# Reading a nanobody interface with 1,4-alpha-glucan branching enzyme

A protein surface built from beta strands and loops poses a mixed chemical problem. Oily side chains favor burial, while the backbone groups and charges beside them need a polar partner wherever water is pushed away. Here a nanobody (VHH) faces such a surface on a 1,4-alpha-glucan branching enzyme from Alphaproteobacteria.

Target sequence, possibly one domain of the enzyme: MSASKTTTDHDTIRKWAESRDGHPARVKGASNGGLLRIDFGKPEERLEEISWEDFFRIFDENKLAFLFQDRTAEGKVSRFFKFIDRD

Starting nanobody: DVQLVESGGGLVQPGGSLRLSCAASGRITDDYAMGWFRQAPGKEREFIGAILLKVDKTYYALSEYGRFTISRDNSKNTLYLQMNSLRPEDTAVYYCAASDQAYLTRARGYEYWGQGTLVTVSS

In silico complex, binder last:
Amino acid sequence: MSASKTTTDHDTIRKWAESRDGHPARVKGASNGGLLRIDFGKPEERLEEISWEDFFRIFDENKLAFLFQDRTAEGKVSRFFKFIDRD
Amino acid sequence: DVQLVESGGGLVQPGGSLRLSCAASGRITDDYAMGWFRQAPGKEREFIGAILLKVDKTYYALSEYGRFTISRDNSKNTLYLQMNSLRPEDTAVYYCAASDQAYLTRARGYEYWGQGTLVTVSS
Repeated sequence: MSASKTTTDHDTIRKWAESRDGHPARVKGASNGGLLRIDFGKPEERLEEISWEDFFRIFDENKLAFLFQDRTAEGKVSRFFKFIDRD
Repeated sequence: DVQLVESGGGLVQPGGSLRLSCAASGRITDDYAMGWFRQAPGKEREFIGAILLKVDKTYYALSEYGRFTISRDNSKNTLYLQMNSLRPEDTAVYYCAASDQAYLTRARGYEYWGQGTLVTVSS
């Protein structure tokens, strides 16, 4: 199953990320306005780890939704996500 | 480096159709989204929709659902926007954009932009 899903539910997002060794983060040096990320340990990203509380405060304040994939077309666990506008 | 060039804009009557093209060159990987935005005079750039290359899925802004269709020709590295049932309020400069960043529906999440193509819907 390779279909993507959309949610605004905080527990769903947190569990999806944590089960994939993801941590809540934002881009350091925020000239682009405090962009959220999920940090999976990529050594080349300039990320600042934040709490889930801060992550979801920013997420809600910016009226974001989470587009994500559970598994790739090959059946492997996926780390693909995007932030989209909330309806 | 990625370069994007839009074409296909012009004058069309209300109720008409246009197909916009975006020719892409440079290194576009599966991590990219490619999308369409538009900007009417005095307004901010408005998201229309995007193709997510990694999952081969098209995401549309709800306000444009059903009238606009985004497609891609992988062999020609070209993104299309088919616009039907056009209205005078669709008059704008239409932009193609690309990015590998996490934000999909906001202009600030896109690194590469075309020069834009003007669409005028008028009787």

All structures and binding outcomes here come from computational prediction, and none is measured. Residues are numbered sequentially along each chain, without an antibody numbering scheme.

In the starting model, the nanobody's third binding loop, CDR3, lies along the target strand from Phe81 to Asp85, and CDR2 sits by target Phe80. Every swap is in the binder, and each mutant is compared with the parent, the best design up to that point.

## Leucine 52 to isoleucine, leucine 104 to tyrosine

What follows from reshaping a CDR2 leucine and making a CDR3 leucine aromatic?

Prediction: The pair is predicted to destabilize the complex, so the parent stays. Binder Leu52 rests against target Leu67, Phe80 and Lys82, while binder Leu104 touches target Ile84 and forms a backbone hydrogen bond with Phe83. The mutant cannot be placed reliably, and either swap could be responsible.

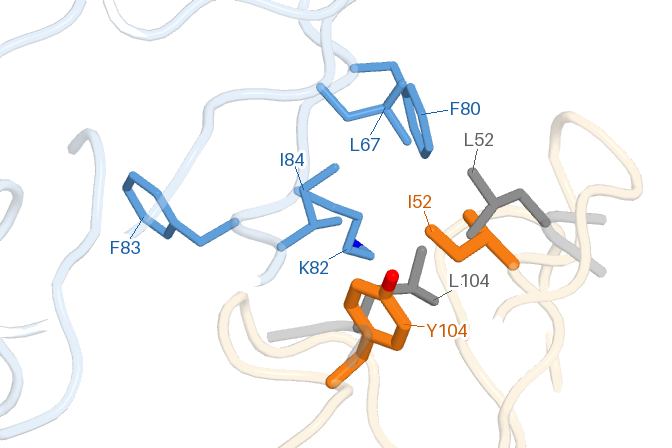
Leucine 52 to isoleucine and leucine 104 to tyrosine, with old side chains gray, new ones orange, and target Leu67, Phe80, Lys82, Phe83 and Ile84 blue. Only one of the repeated predictions is pictured each time, with dashes for its possible hydrogen bonds; some don't hold up in repeat predictions, and the text doesn't count them.

## Lysine 54 to leucine

Does removing this CDR2 charge matter?

Prediction: The swap is predicted to be neutral and is not kept. Leucine lies against target Phe80 just as lysine does, which suggests that the contact uses the hydrocarbon part of the side chain.

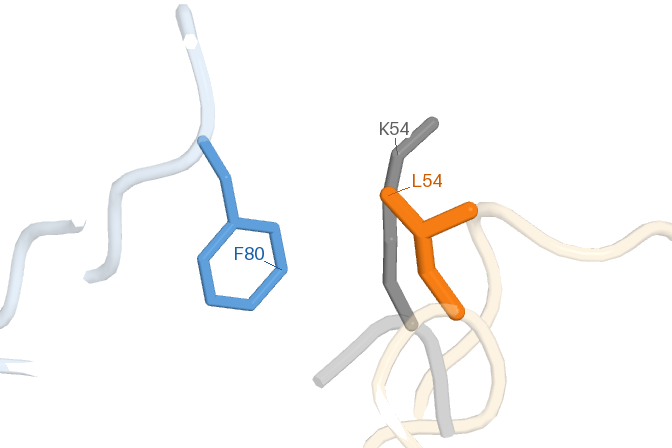
Lysine 54 to leucine beside target Phe80.

## Alanine 102 to leucine, tyrosine 103 to histidine

How does CDR3 take a larger aliphatic residue next to a smaller ring?

Prediction: The modelled interface deteriorates, and the parent remains. Binder Ala102 fits against target Arg37, Phe81 and Phe83. Binder Tyr103 covers target Leu35, Leu64 and Phe83 and hydrogen-bonds to the Leu36 backbone. Crowding or lost nonpolar contact could explain the result, but the mutant has no dependable pose to inspect.

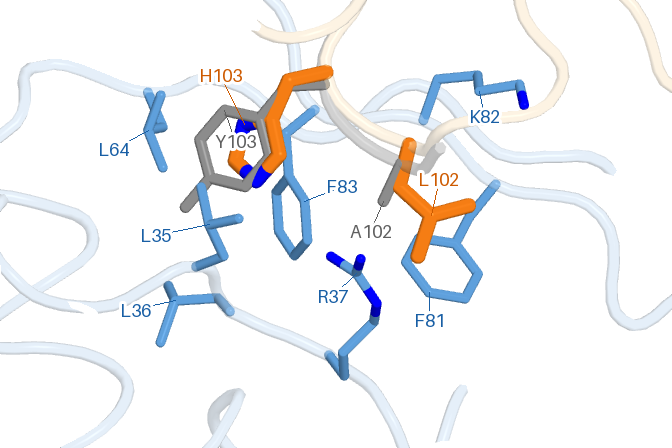
Alanine 102 to leucine and tyrosine 103 to histidine near target Leu35, Arg37, Leu64, Phe81 and Phe83.

## Lysine 54 to arginine, threonine 105 to serine

What comes of a conservative swap in both CDR2 and CDR3?

Prediction: The pair is predicted to be tolerated, without replacing the parent. Binder Arg54 still meets target Phe80. Binder Ser105 keeps the hydrogen bond to the target Asp85 side chain but loses contact with that residue's backbone and with Ile84. A new hydrogen bond from binder Tyr103 to the target Gly34 backbone may compensate.

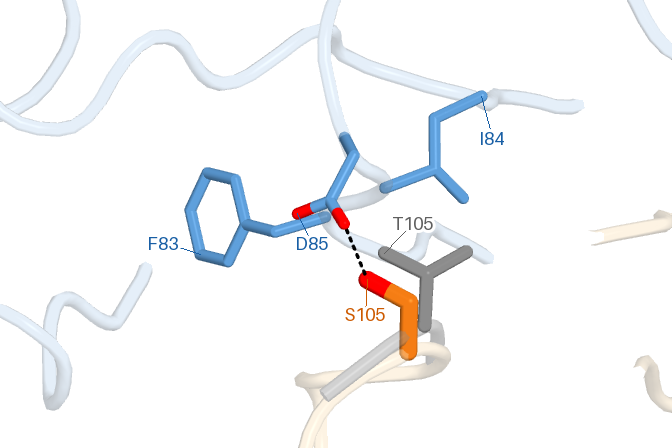
Threonine 105 to serine with target Phe83, Ile84 and Asp85.

## Leucine 52 to glycine, leucine 104 to isoleucine

What if one leucine loses its side chain and the other branches closer to the backbone?

Prediction: This combination is predicted to be deleterious and is dropped. No trustworthy pose emerges. Glycine cannot fill the space against target Leu67, Phe80 and Lys82, and isoleucine might disturb backbone pairing with target Phe83, but the two effects cannot be separated.

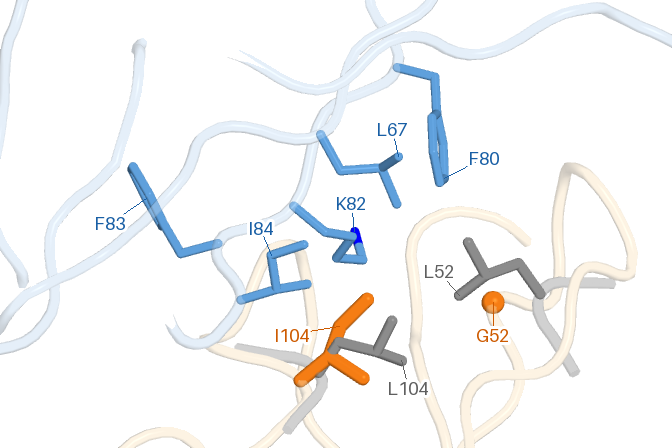
Leucine 52 to glycine and leucine 104 to isoleucine among target Leu67, Phe80, Lys82, Phe83 and Ile84.

## Tyrosine 103 to leucine

How does an aliphatic side chain compare with a phenol in CDR3?

Prediction: Leucine is predicted to stabilize the complex, and this mutant becomes the parent. Binder Leu103 keeps contact with target Phe83 and meets Gly34, giving up Leu35, Leu64 and the hydrogen bond to Leu36. Binder Leu52 also leaves target Leu67. These contacts do not readily explain the gain, though they suggest that the hydroxyl is dispensable.

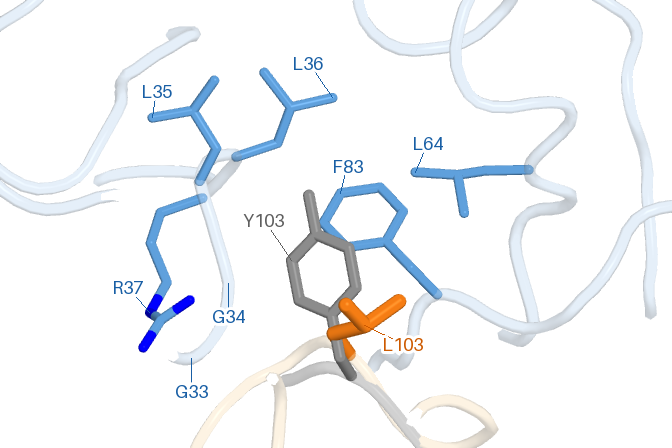
Tyrosine 103 to leucine near target Gly34, Leu35, Leu36, Leu64 and Phe83.

## Valine 55 to leucine, glycine 109 to methionine

What does extra nonpolar bulk do in CDR2 and CDR3?

Prediction: Together the swaps are predicted to be damaging, and neither is kept. Binder residue 55 trades target Phe80 for Met1, and binder Met109 reaches target Phe83, where glycine has no steady contact. The nanobody shifts, parting its Tyr59 from target Ile84 and its Ala102 from target Phe81. The new contacts apparently fail to repay those losses.

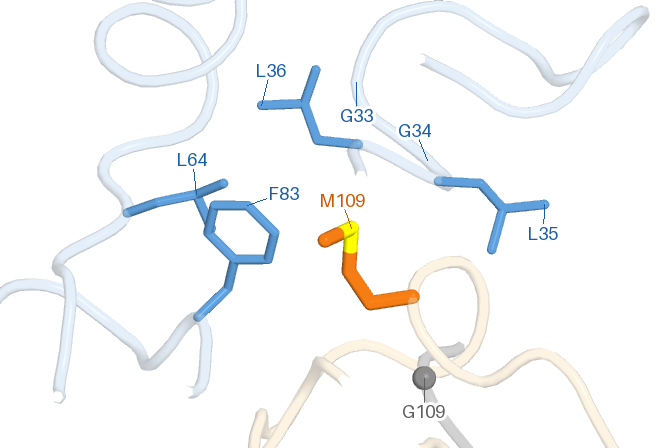
Glycine 109 to methionine with target Gly34, Leu35, Leu64 and Phe83.

## Threonine 105 to glycine, arginine 108 to glutamate

How does CDR3 respond to losing a side chain and reversing a charge?

Prediction: The parent stays, as the modelled interface deteriorates. Binder Thr105 touches target Ile84 and hydrogen-bonds to Asp85, whereas glycine only grazes Asp85. Binder residue 108 merely brushes the target around Gly34 in either form. The loss at 105 is the more visible cause, although the charge reversal may contribute.

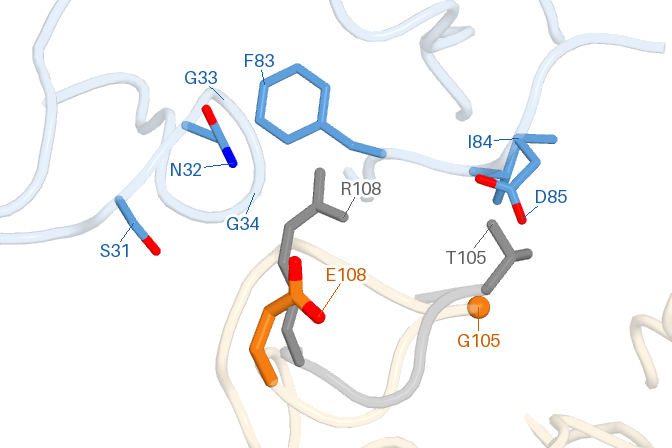
Threonine 105 to glycine and arginine 108 to glutamate near target Asn32, Gly34, Ile84 and Asp85.

## Tyrosine 110 to valine

What happens when a ring late in CDR3 becomes a small branched residue?

Prediction: The swap is predicted to destabilize the complex severely and is discarded. Binder Tyr110 has no steady target contact, yet the mutant cannot be placed with confidence. Direct contacts do not explain this; the ring may support the shape of CDR3.

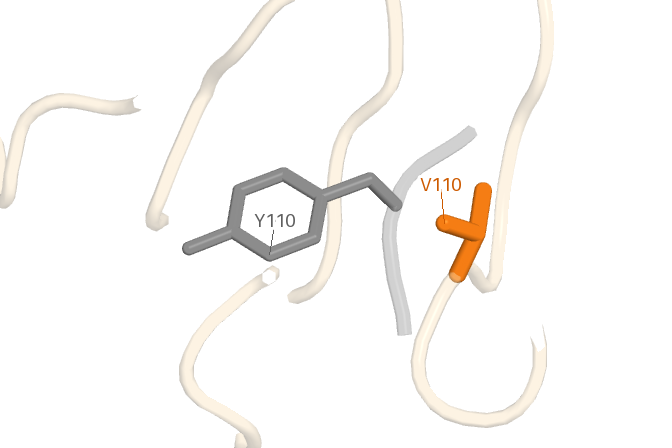
Tyrosine 110 to valine, with no target residue close enough to draw.

## Leucine 104 to aspartate, threonine 105 to isoleucine

Can these CDR3 neighbors exchange nonpolar and polar character?

Prediction: The exchange is predicted to be highly deleterious, leaving the parent in place. Binder Leu104 lies against target Lys82 and Ile84, and binder Thr105 hydrogen-bonds to target Asp85. The mutant has no reliable pose, but plausibly aspartate brings charge into a nonpolar contact while isoleucine removes a useful hydroxyl.

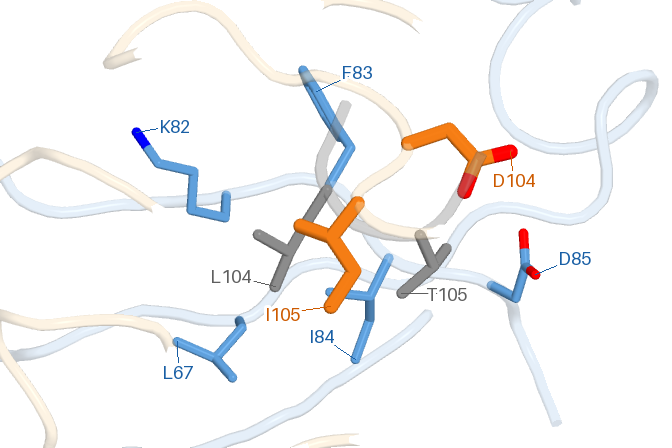
Leucine 104 to aspartate and threonine 105 to isoleucine along target Lys82, Phe83, Ile84 and Asp85.

## Valine 55 to glutamine

How does a longer, polar residue fare here in CDR2?

Prediction: Glutamine is predicted to be neutral and is not carried forward. It keeps valine's contact with target Phe80 and adds Met1. As the pose shifts, binder Tyr59 leaves target Ile84, while binder Asp31 and Asp100 gain backbone hydrogen bonds to target Lys82. Gains and losses seem to balance.

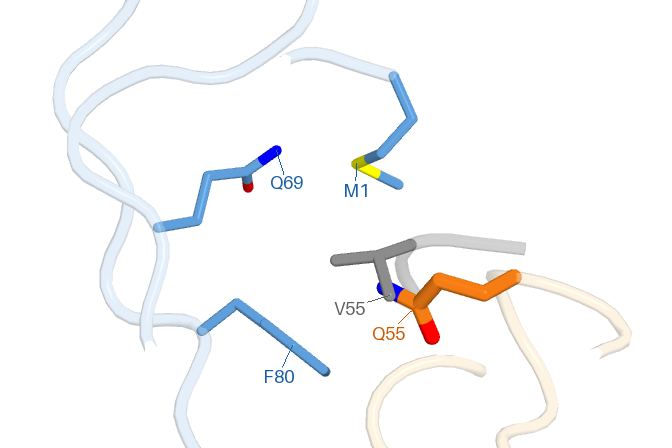
Valine 55 to glutamine with target Met1, Gln69 and Phe80.

## Threonine 105 to arginine

What does a long, positively charged side chain do at this CDR3 position?

Prediction: The modelled interface holds about level, and the parent is unchanged. Binder Arg105 forms a salt bridge with target Asp85 but gives up threonine's contact with Ile84. The nanobody also moves, separating its Val55 from target Phe80 and its Tyr59 from target Ile84, which may cancel the benefit of pairing the charges.

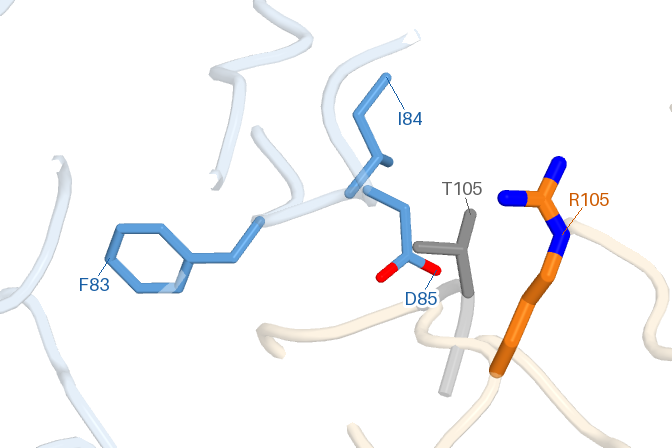
Threonine 105 to arginine beside target Phe83, Ile84 and Asp85.

## Alanine 102 to proline, leucine 103 to tyrosine

What results when proline enters CDR3 and tyrosine returns beside it?

Prediction: The pair is predicted to be advantageous and gives a new parent. In a shifted pose, binder Pro102 meets target Lys82 instead of Arg37, Phe81 and Phe83. Binder Tyr103 regains target Leu35, Leu64 and the hydrogen bond to Leu36. Only proline distinguishes this mutant from the starting design, so it accounts for the advance over that design, perhaps by restricting the loop's flexibility.

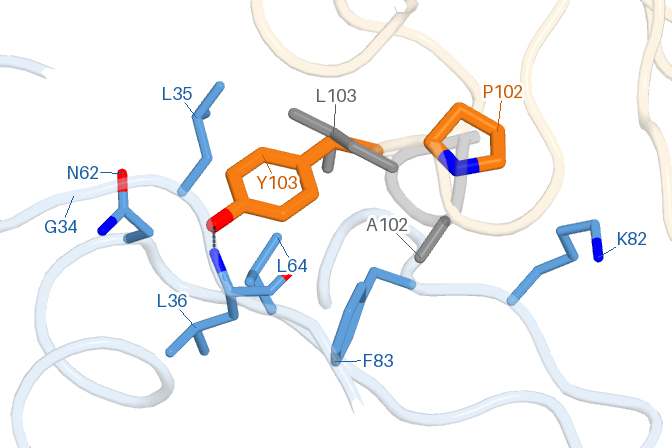
Alanine 102 to proline and leucine 103 to tyrosine near target Leu35, Leu36, Leu64, Lys82 and Phe83.

## Leucine 52 to isoleucine, tyrosine 103 to leucine

With proline in place, how do these two familiar swaps combine?

Prediction: They are predicted to be tolerated, and the parent stays. Binder Ile52 preserves contact with target Phe80 and Lys82, while binder Leu103 retains only target Phe83. The pose shifts, returning binder Tyr59 to target Ile84. This hints that tyrosine at 104 is the costly swap in the earlier Ile52 mutant, although the backgrounds differ.

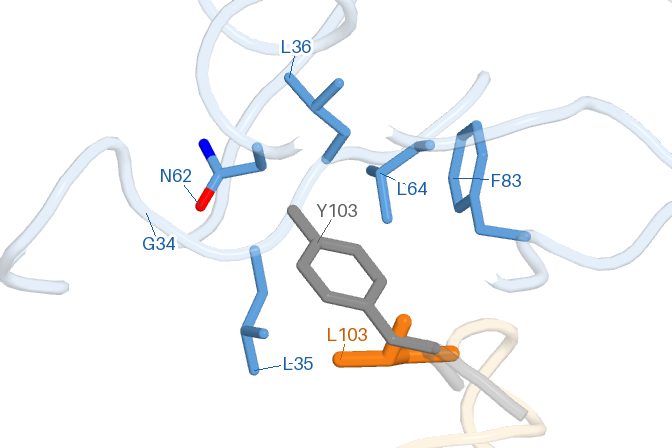
Tyrosine 103 to leucine with target Leu35, Leu36, Leu64 and Phe83.

## Valine 55 to isoleucine, tyrosine 103 to leucine

What if leucine at 103 is paired instead with a slightly larger CDR2 residue?

Prediction: The modelled interface improves, and both swaps pass into the parent. Binder Ile55 rests on target Phe80, whereas valine only skims Gln69. Binder Leu103 again keeps just target Phe83. The nanobody resettles so that its Lys57 hydrogen-bonds to target Ser4, its Tyr59 meets target Ile84 and its framework Leu62 meets target Asp87, while some contacts with target Lys82 go. Better coverage of Phe80 may help, but neither swap is tested alone in this background.

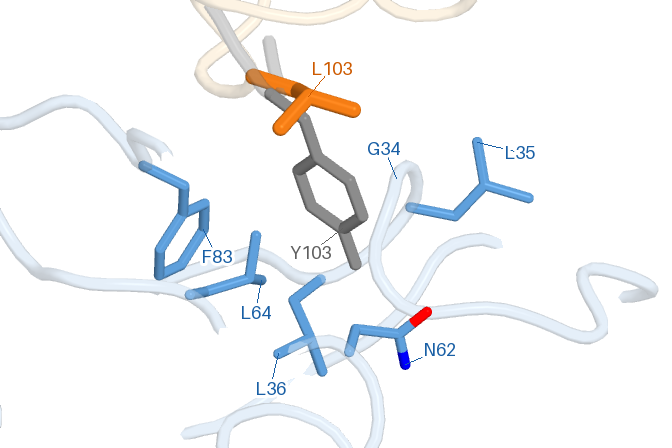
Tyrosine 103 to leucine among target Gly34, Leu35, Asn62, Leu64 and Phe83.

## Leucine 52 to glutamine, isoleucine 55 to methionine

How does CDR2 fare with longer, more flexible side chains?

Prediction: The pair is predicted to be very damaging and is dropped. Both parent residues lie on target Phe80, and binder Leu52 also meets target Lys82. No dependable pose is found. A polar amide at 52 may suit this patch poorly, and methionine may fit less snugly than isoleucine.

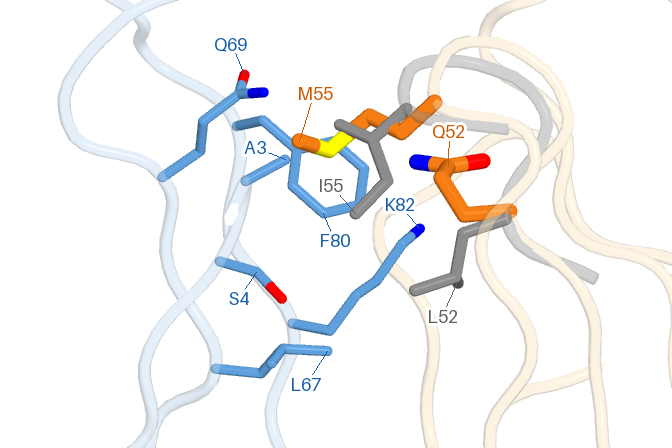
Leucine 52 to glutamine and isoleucine 55 to methionine, laid onto the parent's pose near target Leu67, Gln69, Phe80 and Lys82.

## Aspartate 31 to leucine, tyrosine 59 to arginine

What follows when CDR1 loses a negative charge and CDR2 gains a positive one?

Prediction: The modelled interface deteriorates sharply, so the parent remains. Binder Asp31 only brushes target Lys82, and binder Tyr59 covers target Ile84. The mutant's placement is uncertain. Lost aromatic packing and a more positive surface near target Lys82 are both possible causes.

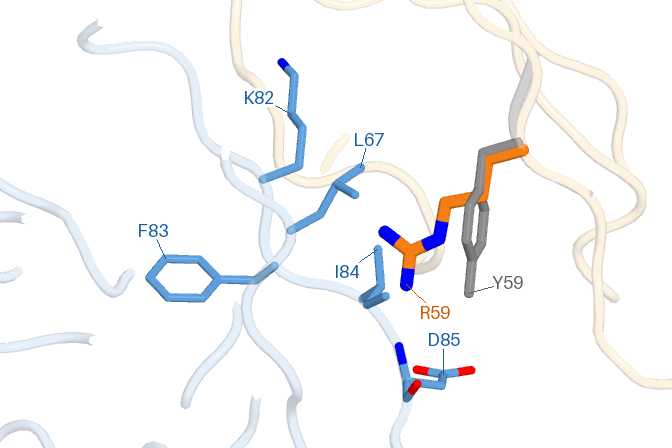
Tyrosine 59 to arginine, laid onto the parent's pose near target Lys82, Ile84 and Asp85.

## Proline 102 to serine, arginine 108 to alanine

What do two smaller side chains do in CDR3?

Prediction: These swaps are predicted to destabilize the complex greatly and are not kept. In the parent, binder Pro102 fits against target Arg37, Phe81 and Phe83 and pairs with the Phe83 backbone; serine only grazes Lys82 and Phe83. Binder Ala108 touches target Leu35 in place of arginine's hydrogen bond to Asn32. The pose shifts, and CDR2 loses contacts with target Ser4, Phe80 and Ile84. A looser loop could be the reason, though both swaps may share the cost.

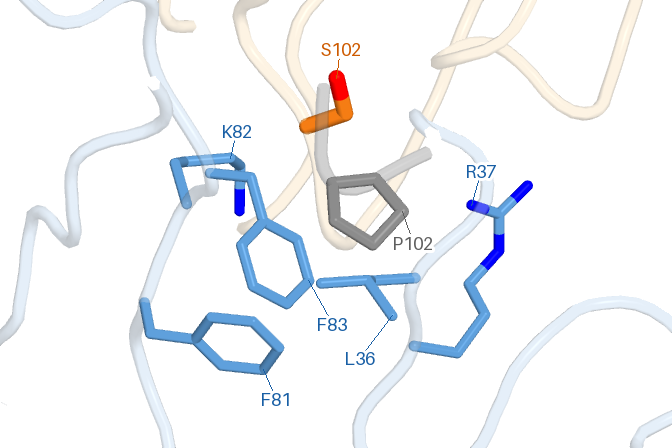
Proline 102 to serine with target Arg37, Phe81, Lys82 and Phe83.

## The resulting design and what the target favors

The best design overall carries valine 55 to isoleucine, alanine 102 to proline and tyrosine 103 to leucine. Together these are predicted to be strongly beneficial relative to the start, and the interface is modelled with confidence.

Its sequence: DVQLVESGGGLVQPGGSLRLSCAASGRITDDYAMGWFRQAPGKEREFIGAILLKIDKTYYALSEYGRFTISRDNSKNTLYLQMNSLRPEDTAVYYCAASDQPLLTRARGYEYWGQGTLVTVSS

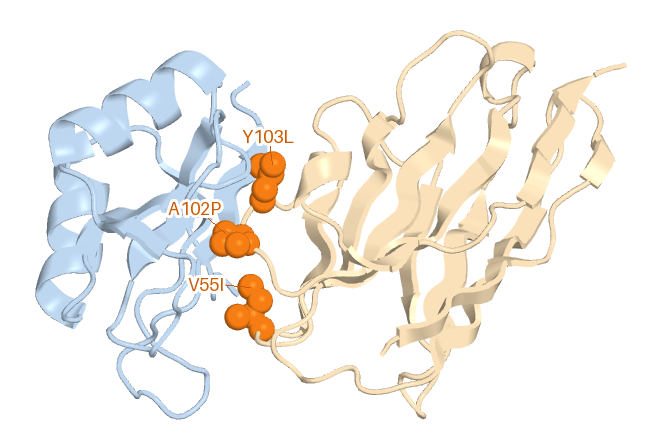
The whole final complex, with the target pale blue, the binder pale orange and the side chains that differ from the start as orange spheres.

The predictions favor a CDR3 that pairs its backbone with target Phe83 and covers the surrounding side chains. In the binder, that means proline at 102, leucine or tyrosine at 103, and leucine at 104. Position 105 suits a side chain able to bond to target Asp85: threonine, with serine or arginine tolerated. Binder Arg106 adds a salt bridge to the same aspartate, though no mutant tests it.

In CDR2, the predictions favor branched nonpolar residues at 52 and 55 against target Phe80, and tyrosine at 59 over target Ile84. Position 54 accepts lysine, arginine or leucine.

The models argue against replacing binder Tyr110 with valine, despite its lack of steady target contact. On the less certain evidence of paired swaps, they also disfavor glycine or glutamine at 52, arginine at 59, leucine or serine at 102, aspartate or tyrosine at 104, and a residue at 105 with no polar side chain to offer target Asp85.